The target is the RNA-binding S4 domain-containing protein from Enterobacterales.

Target sequence: MKEKPTETVRLDKWLWAARFYKTRALAREMIEGGKVHYNGQRSKPGKIVELDAMLTLRQGNDERTVRIIGITEQRRPASEAVNLYEETAESIEKREKNGPGAQNERPDHAAP

Starting nanobody sequence: EVQLVESGGGLVQAGGSLRLSCVASGIISENAFMAWYRQPPGNERDWVATIYRTWIKYADSVKGRFTVSRDNAKNTLYLQMNSLEPEDTATYYCWDVLDDIWGQGTLVTVSS

All structures and outcomes described here are computed predictions, and none has been measured in an experiment.

## Candidate 1: p.Tyr52Trp

In the starting baseline, binder Tyr52 in CDR2 lies against target Met54, Thr88 and Glu90 and hydrogen-bonds to Glu90. Tryptophan is predicted to be tolerated, with no clear change, so the baseline stays. Trp52 keeps Met54 and Thr88 but loses Glu90, while binder Leu98 gains target Ser91. The gain and loss may roughly cancel.

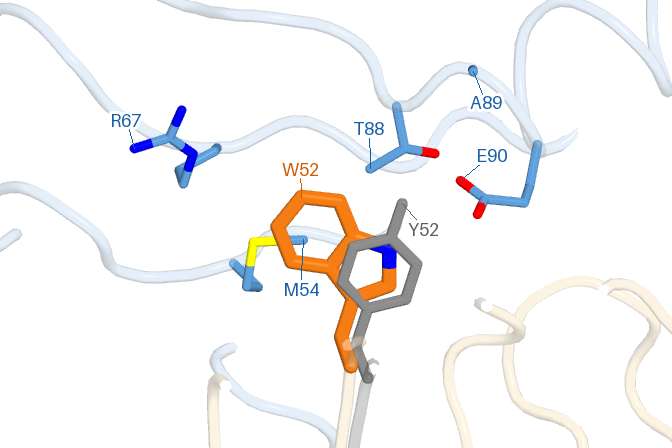
Close-up of p.Tyr52Trp, with the old side chain in gray, the new one in orange, and target Met54, Arg67, Thr88, Ala89 and Glu90 in blue. In every panel, a dashed line is a polar contact in that particular model; a bond that most other predictions lack is treated as absent in the text.

## Candidate 2: p.Leu98Thr

Binder Leu98 in CDR3 touches target Glu90 and Lys94, and its backbone hydrogen-bonds to Lys94. The change to threonine is predicted to be severely damaging. No reliable pose emerges, but a shorter, more polar side chain plausibly covers the carbon stems of those target residues less well.

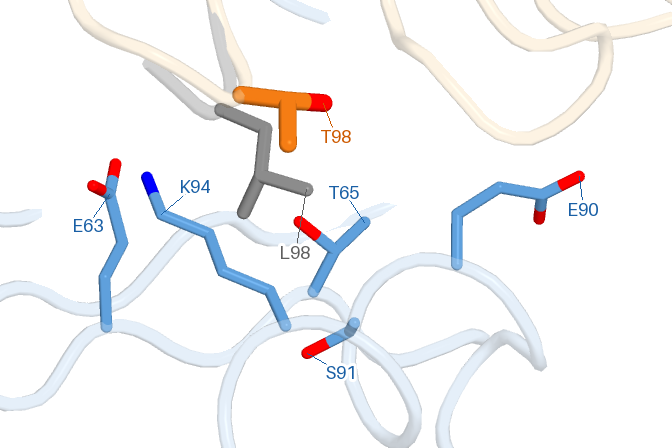
The p.Leu98Thr candidate laid onto the baseline pose, beside target Glu63, Thr65, Glu90, Ser91 and Lys94.

## Candidate 3: p.Tyr52Ile

Isoleucine replaces binder Tyr52, the ring that meets target Met54, Thr88 and Glu90. This mutation is predicted to be highly damaging. The binder cannot be placed with confidence, perhaps because a short, branched side chain is a poor substitute for a broad aromatic face.

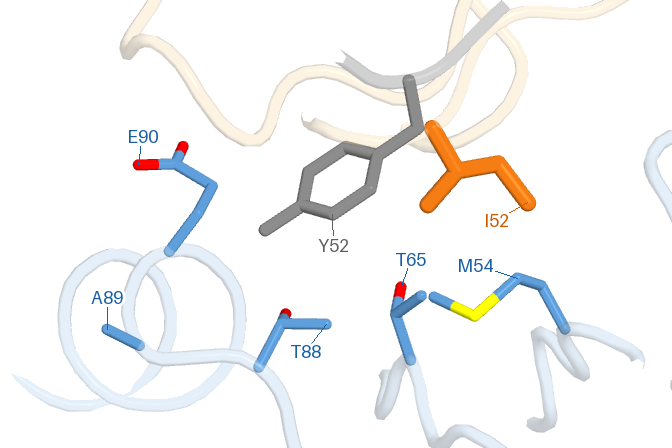
The site of p.Tyr52Ile, with target Met54, Thr65, Thr88, Ala89 and Glu90.

## Candidate 4: p.Tyr52Arg

Binder Tyr52, a hydrogen-bond partner of target Glu90, becomes a positively charged arginine. The effect is predicted to be severely damaging, and the pose is uncertain. Although arginine could in principle pair with glutamate, opposite charge apparently does not make up for the missing ring.

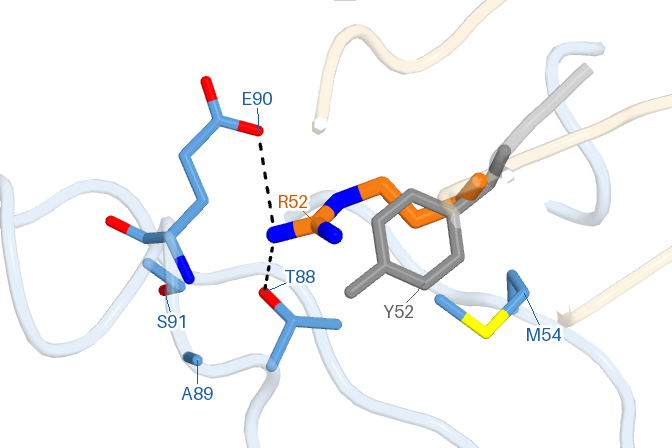
Target Met54, Thr88, Ala89, Glu90 and Ser91 around p.Tyr52Arg.

## Candidate 5: p.Trp55Tyr

Further along CDR2, binder Trp55 rests on target Asn39 and Met54 and hydrogen-bonds to the backbone of Asp52. Tyrosine here is predicted to be strongly damaging. There is no dependable pose to inspect. Tyrosine has a smaller ring and a differently placed donor, so it may be unable to supply the packing and the bond together.

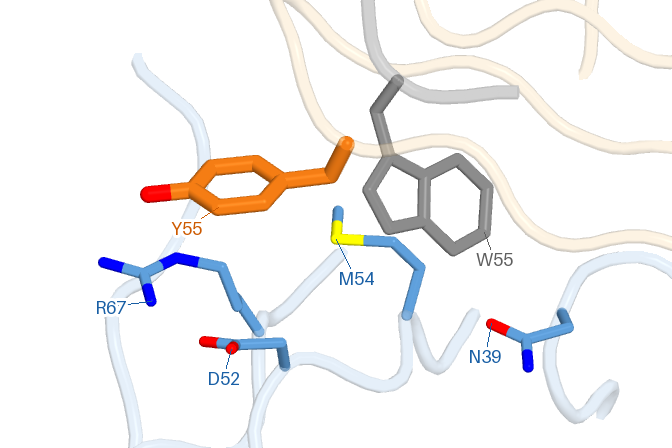
A view of p.Trp55Tyr with target Asn39, Asp52, Met54 and Arg67.

## Candidate 6: p.Phe33Pro

Binder Phe33 in CDR1 contacts target Met54 and Thr65. Putting proline in its place is predicted to be severely damaging, and leaves the arrangement of the complex in doubt. Proline restricts the backbone and lacks an amide hydrogen, which could distort the end of CDR1.

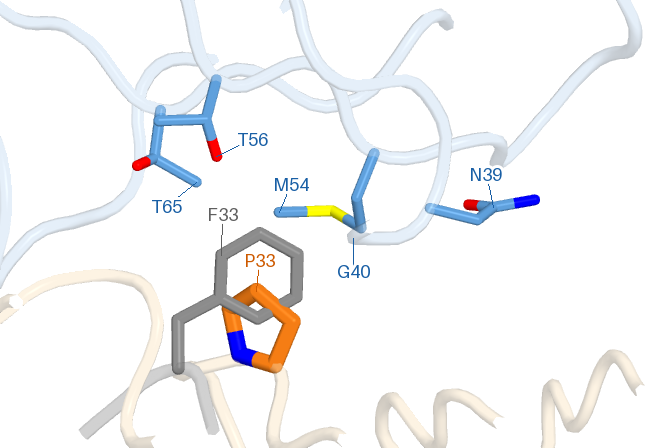
Close-up of p.Phe33Pro near target Asn39, Gly40, Met54, Thr56 and Thr65.

## Candidate 7: p.Asp100Trp

Tryptophan replaces binder Asp100, a CDR3 residue with no consistent target contact. It is predicted to be damaging, and no trustworthy pose results. Contacts do not explain this, though the bulky ring may alter the shape of the loop.

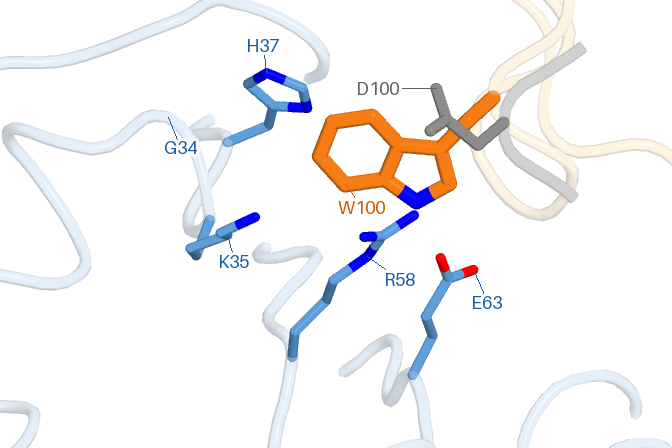
The site of p.Asp100Trp, with target Gly34, Lys35, His37, Arg58 and Glu63.

## Candidate 8: p.Phe33Leu

Binder Phe33, which sits against target Met54 and Thr65, becomes leucine. The mutation is predicted to be advantageous and enters the baseline. Leu33 only grazes target Thr56, Thr65 and Glu90, so added contact does not account for the gain. A smaller hydrophobic residue may let the neighbouring loops settle more comfortably.

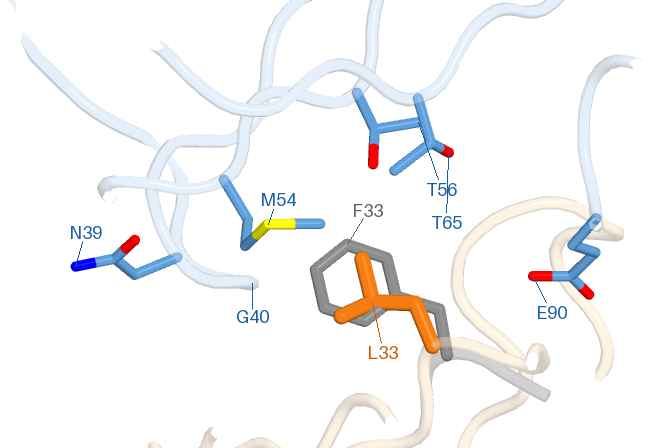
Target Asn39, Gly40, Met54, Thr56, Thr65 and Glu90 around p.Phe33Leu.

## Candidate 9: p.Asn31Asp

In CDR1, binder Asn31 touches target Glu90. Aspartate, similar in shape but negatively charged, is predicted to be advantageous, and the baseline now carries both Asp31 and Leu33. Asp31 lightly brushes target Ala89 and Glu90, while binder Ser29 gains target Glu90 and binder Leu98 gains target Arg64. An acid beside a glutamate is not an obvious match, so the benefit may come from these adjustments elsewhere.

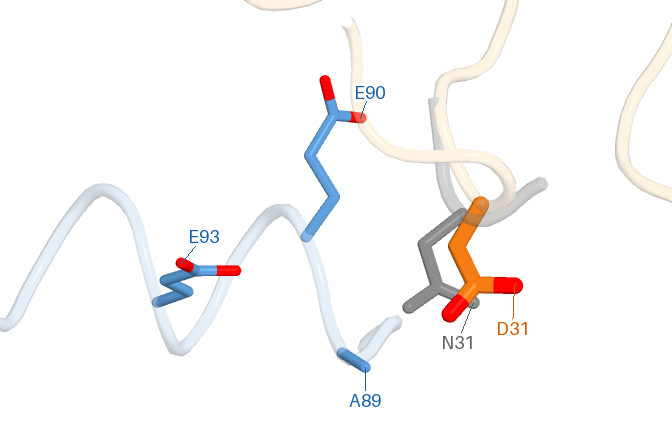
A view of p.Asn31Asp with target Ala89, Glu90 and Glu93.

## Candidate 10: p.Leu33Pro

In the current baseline, binder Leu33 lies against target Met54 and Thr65. Proline is predicted to be highly damaging, again without a credible pose. Since both phenylalanine and leucine are accommodated, the trouble probably lies in proline's backbone constraint or its short reach.

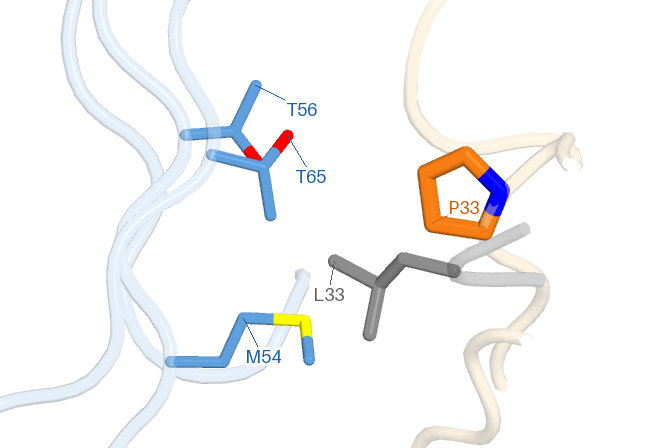
Close-up of p.Leu33Pro beside target Met54, Thr56 and Thr65.

## Candidate 11: p.Tyr52Phe

Binder Tyr52 now touches target Met54 and Thr88, without its earlier bond to Glu90. Removing its hydroxyl to give phenylalanine is predicted to be damaging. Phe52 keeps the same partners, so the contacts leave the loss unexplained. The hydroxyl's extra reach or polarity may matter.

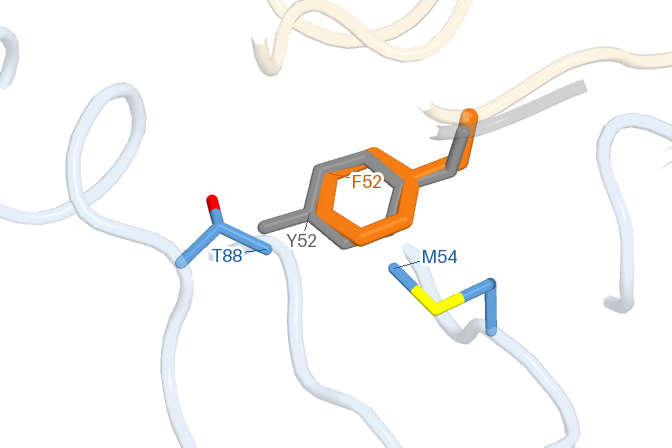
The site of p.Tyr52Phe, with target Met54 and Thr88.

## Candidate 12: p.Leu98Pro

Binder Leu98 now spans target Glu63, Arg64, Glu90, Ser91 and Lys94, with its backbone bonded to Lys94. A proline at this position is predicted to be damaging. The backbone hydrogen bond survives but the packing disappears, suggesting that leucine's side chain contributes by bridging the target's strand and helix.

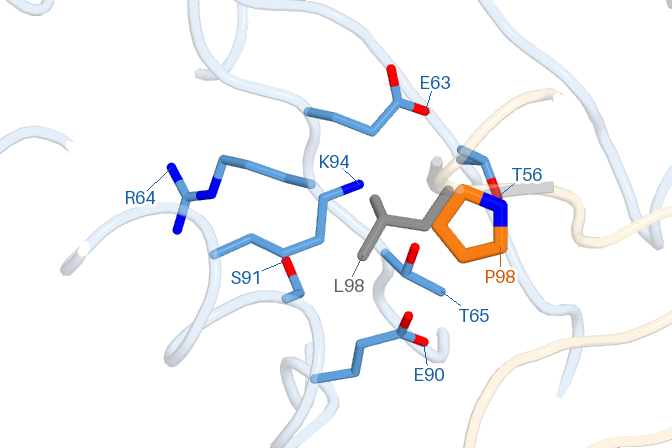
Close-up of p.Leu98Pro among target residues including Glu63, Arg64, Glu90, Ser91 and Lys94.

## Candidate 13: p.Tyr52Arg

Arginine again replaces binder Tyr52 over target Met54 and Thr88, this time with Asp31 and Leu33 in the binder. The candidate is predicted to be severely damaging. Its placement is unreliable, and the CDR1 mutations do not seem to relieve the need for a ring here.

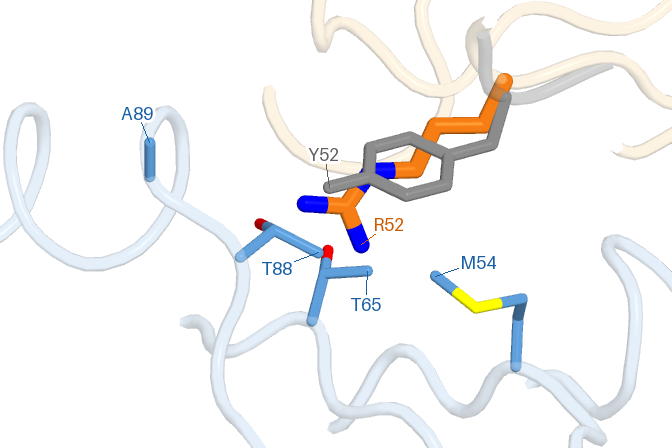
The p.Tyr52Arg candidate superimposed on the baseline pose, with target Met54, Thr65, Thr88 and Ala89.

## Candidate 14: p.Tyr52Trp

On the same baseline, binder Tyr52, still against target Met54 and Thr88, becomes tryptophan. This is predicted to be advantageous, and Trp52 is carried forward. The larger ring keeps both partners and reaches target Arg67. Binder Asp31 also settles against target Ala89 and hydrogen-bonds to the backbone of Ala89 and Glu90. These residues begin a helix, where exposed amide groups generally suit a carboxylate. The same mutation is neutral in candidate 1, so its value appears to depend on Asp31, Leu33 or both.

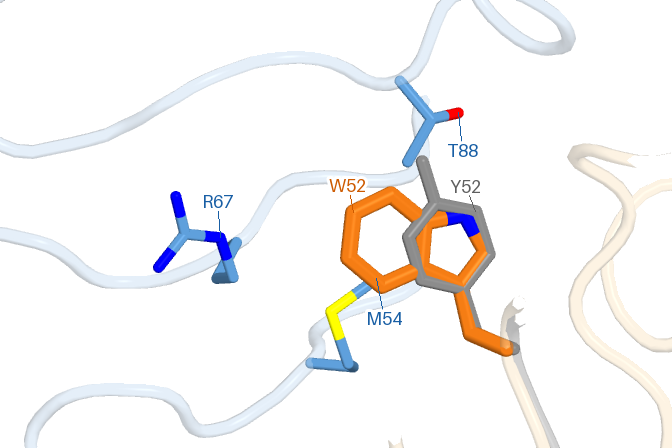
Target Met54, Arg67 and Thr88 around p.Tyr52Trp.

## Candidate 15: p.Trp52Met

Binder Trp52 covers target Met54, Arg67 and Thr88. Exchanging it for methionine is predicted to be strongly damaging. Met52 loses Arg67, binder Asp31 lets go of target Ala89, and binder Ser29 leaves target Glu90. A new hydrogen bond from binder Trp47 to the target Asn39 backbone and contact between binder Trp55 and target Ala53 do not compensate. A flexible chain probably supports the CDR1 contacts less well than a rigid ring.

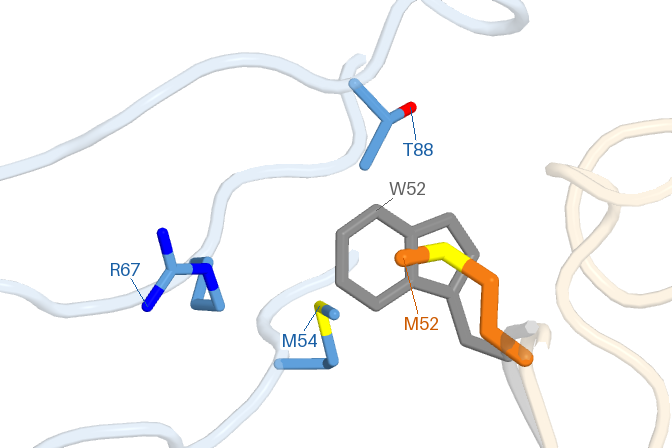
A view of p.Trp52Met with target Met54, Arg67 and Thr88.

## Candidate 16: p.Trp52Leu

Leucine takes the place of binder Trp52 on the same target patch of Met54, Arg67 and Thr88. The result is predicted to be severely damaging. Leu52 misses Arg67, and binder Asp31 loses its bonds to the helix and its packing against target Ala89. The Trp47 and Trp55 contacts seen with methionine recur, and the binder Leu33 backbone bonds to target Glu90. Hydrophobicity alone thus seems insufficient at position 52.

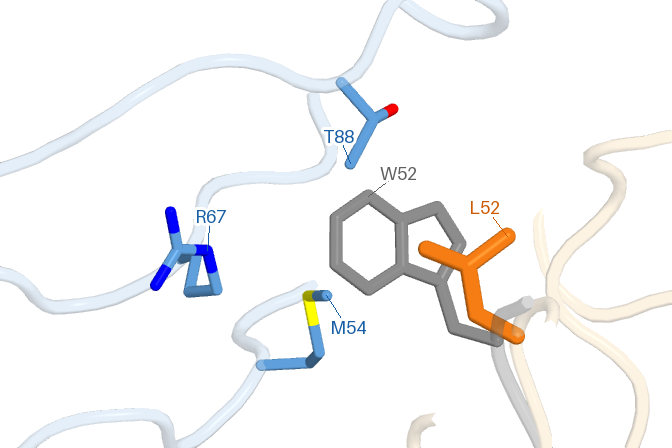
Close-up of p.Trp52Leu beside target Met54, Arg67 and Thr88.

## Candidate 17: p.Asp31Tyr

Binder Asp31 touches target Ala89 and Glu90 and hydrogen-bonds to their backbone. Tyrosine is predicted to be highly damaging here. It retains only packing against Glu90. Binder Ser29 loses target Glu90 and binder Leu98 loses target Arg64, although binder Trp55 gains target Ala53 and binder Asp96 no longer sits near the like charge of Glu90. The likely cause is that a bulky ring cannot cap the helix as a short polar side chain can.

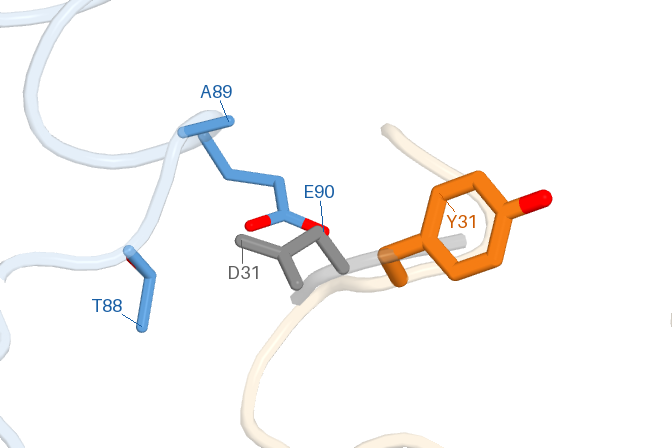
The site of p.Asp31Tyr, with target Thr88, Ala89 and Glu90.

## Candidate 18: p.Asp99Trp

In CDR3, binder Asp99 forms a salt bridge with target Lys94 but also lies near the negative Glu90. Tryptophan is predicted to be tolerated, making essentially no difference, and the baseline keeps Asp99. Trp99 leans against Lys94. That packing, together with relief from charge repulsion, may offset the lost salt bridge.

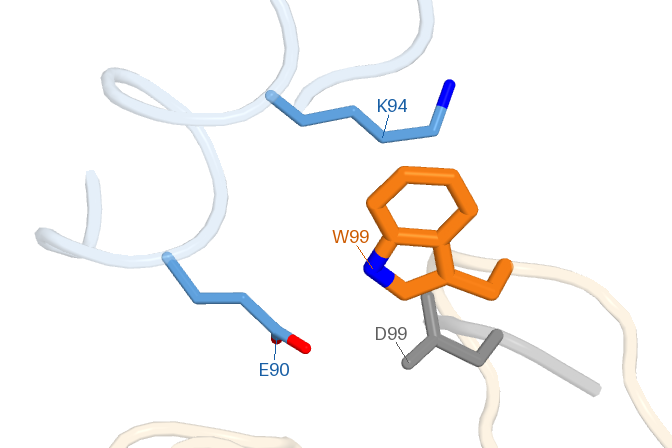
Target Glu90 and Lys94 beside p.Asp99Trp.

## Candidate 19: p.Leu98Ser

Serine replaces binder Leu98, which contacts target Glu63, Arg64, Glu90, Ser91 and Lys94. The mutation is predicted to be severely damaging. Ser98 keeps the backbone bond to Lys94 and adds a hydrogen bond to Glu90, but the packing is gone. Taken with threonine and proline, this suggests that the site needs nonpolar bulk and reach more than another polar bond.

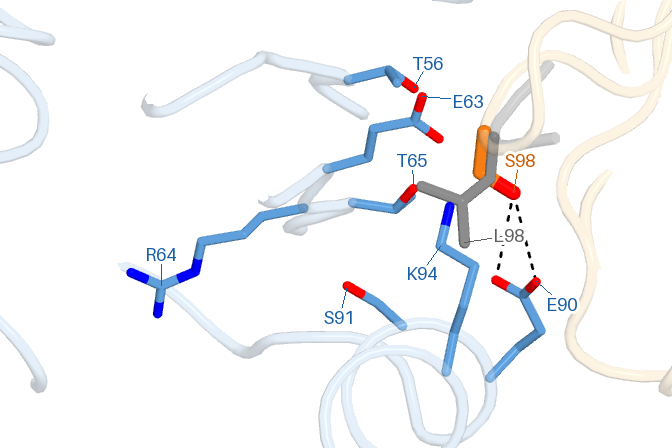
A view of p.Leu98Ser with target residues including Glu63, Arg64, Glu90, Ser91 and Lys94.

## The resulting design

The best design overall is candidate 14, carrying p.Asn31Asp, p.Phe33Leu and p.Tyr52Trp. Together they are predicted to be strongly advantageous relative to the start, and the interface is modelled with confidence.

Final sequence: EVQLVESGGGLVQAGGSLRLSCVASGIISEDALMAWYRQPPGNERDWVATIWRTWIKYADSVKGRFTVSRDNAKNTLYLQMNSLEPEDTATYYCWDVLDDIWGQGTLVTVSS

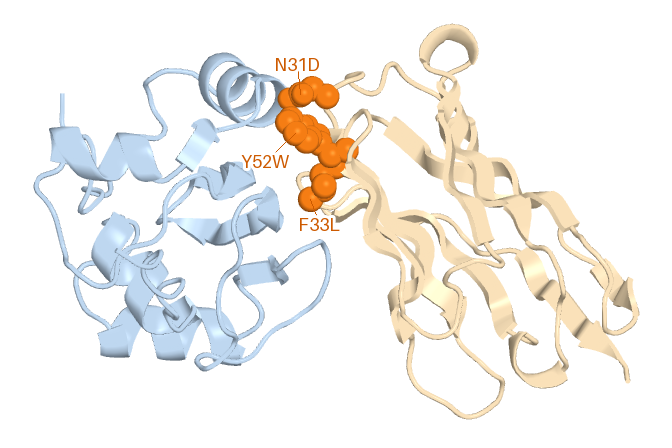
The whole final complex, with the target in pale blue, the binder in pale orange and the side chains that differ from the start as orange spheres.

The predictions favor a binder that surrounds target Met54 with hydrophobic side chains at positions 33, 52 and 55. Leucine is preferred to phenylalanine at 33, and tryptophan to tyrosine at 55. Position 52 does best with a large aromatic ring bearing a polar group, and tryptophan leads once Asp31 and Leu33 are present. At the target helix, the favored arrangement has binder Asp31 bonded to the backbone of Ala89 and Glu90, and binder Leu98 bridging across to the strand at Glu63 and Arg64. Binder position 99 accepts either a salt bridge or aromatic packing with target Lys94.

Binder Tyr37, Trp47 and Thr50 meet the target loop from Asn39 to Gln41, while binder Trp95 and Val97 meet target His37 and Thr56, but alternatives at these positions are untested. The predictions disfavor proline at 33, tyrosine at 31 or 55, phenylalanine and especially nonaromatic residues at 52, smaller or polar residues at 98, and tryptophan at 100. Across these candidates, they favor preserving broad packing and the bonds to the start of the helix over trading them for new hydrogen bonds elsewhere.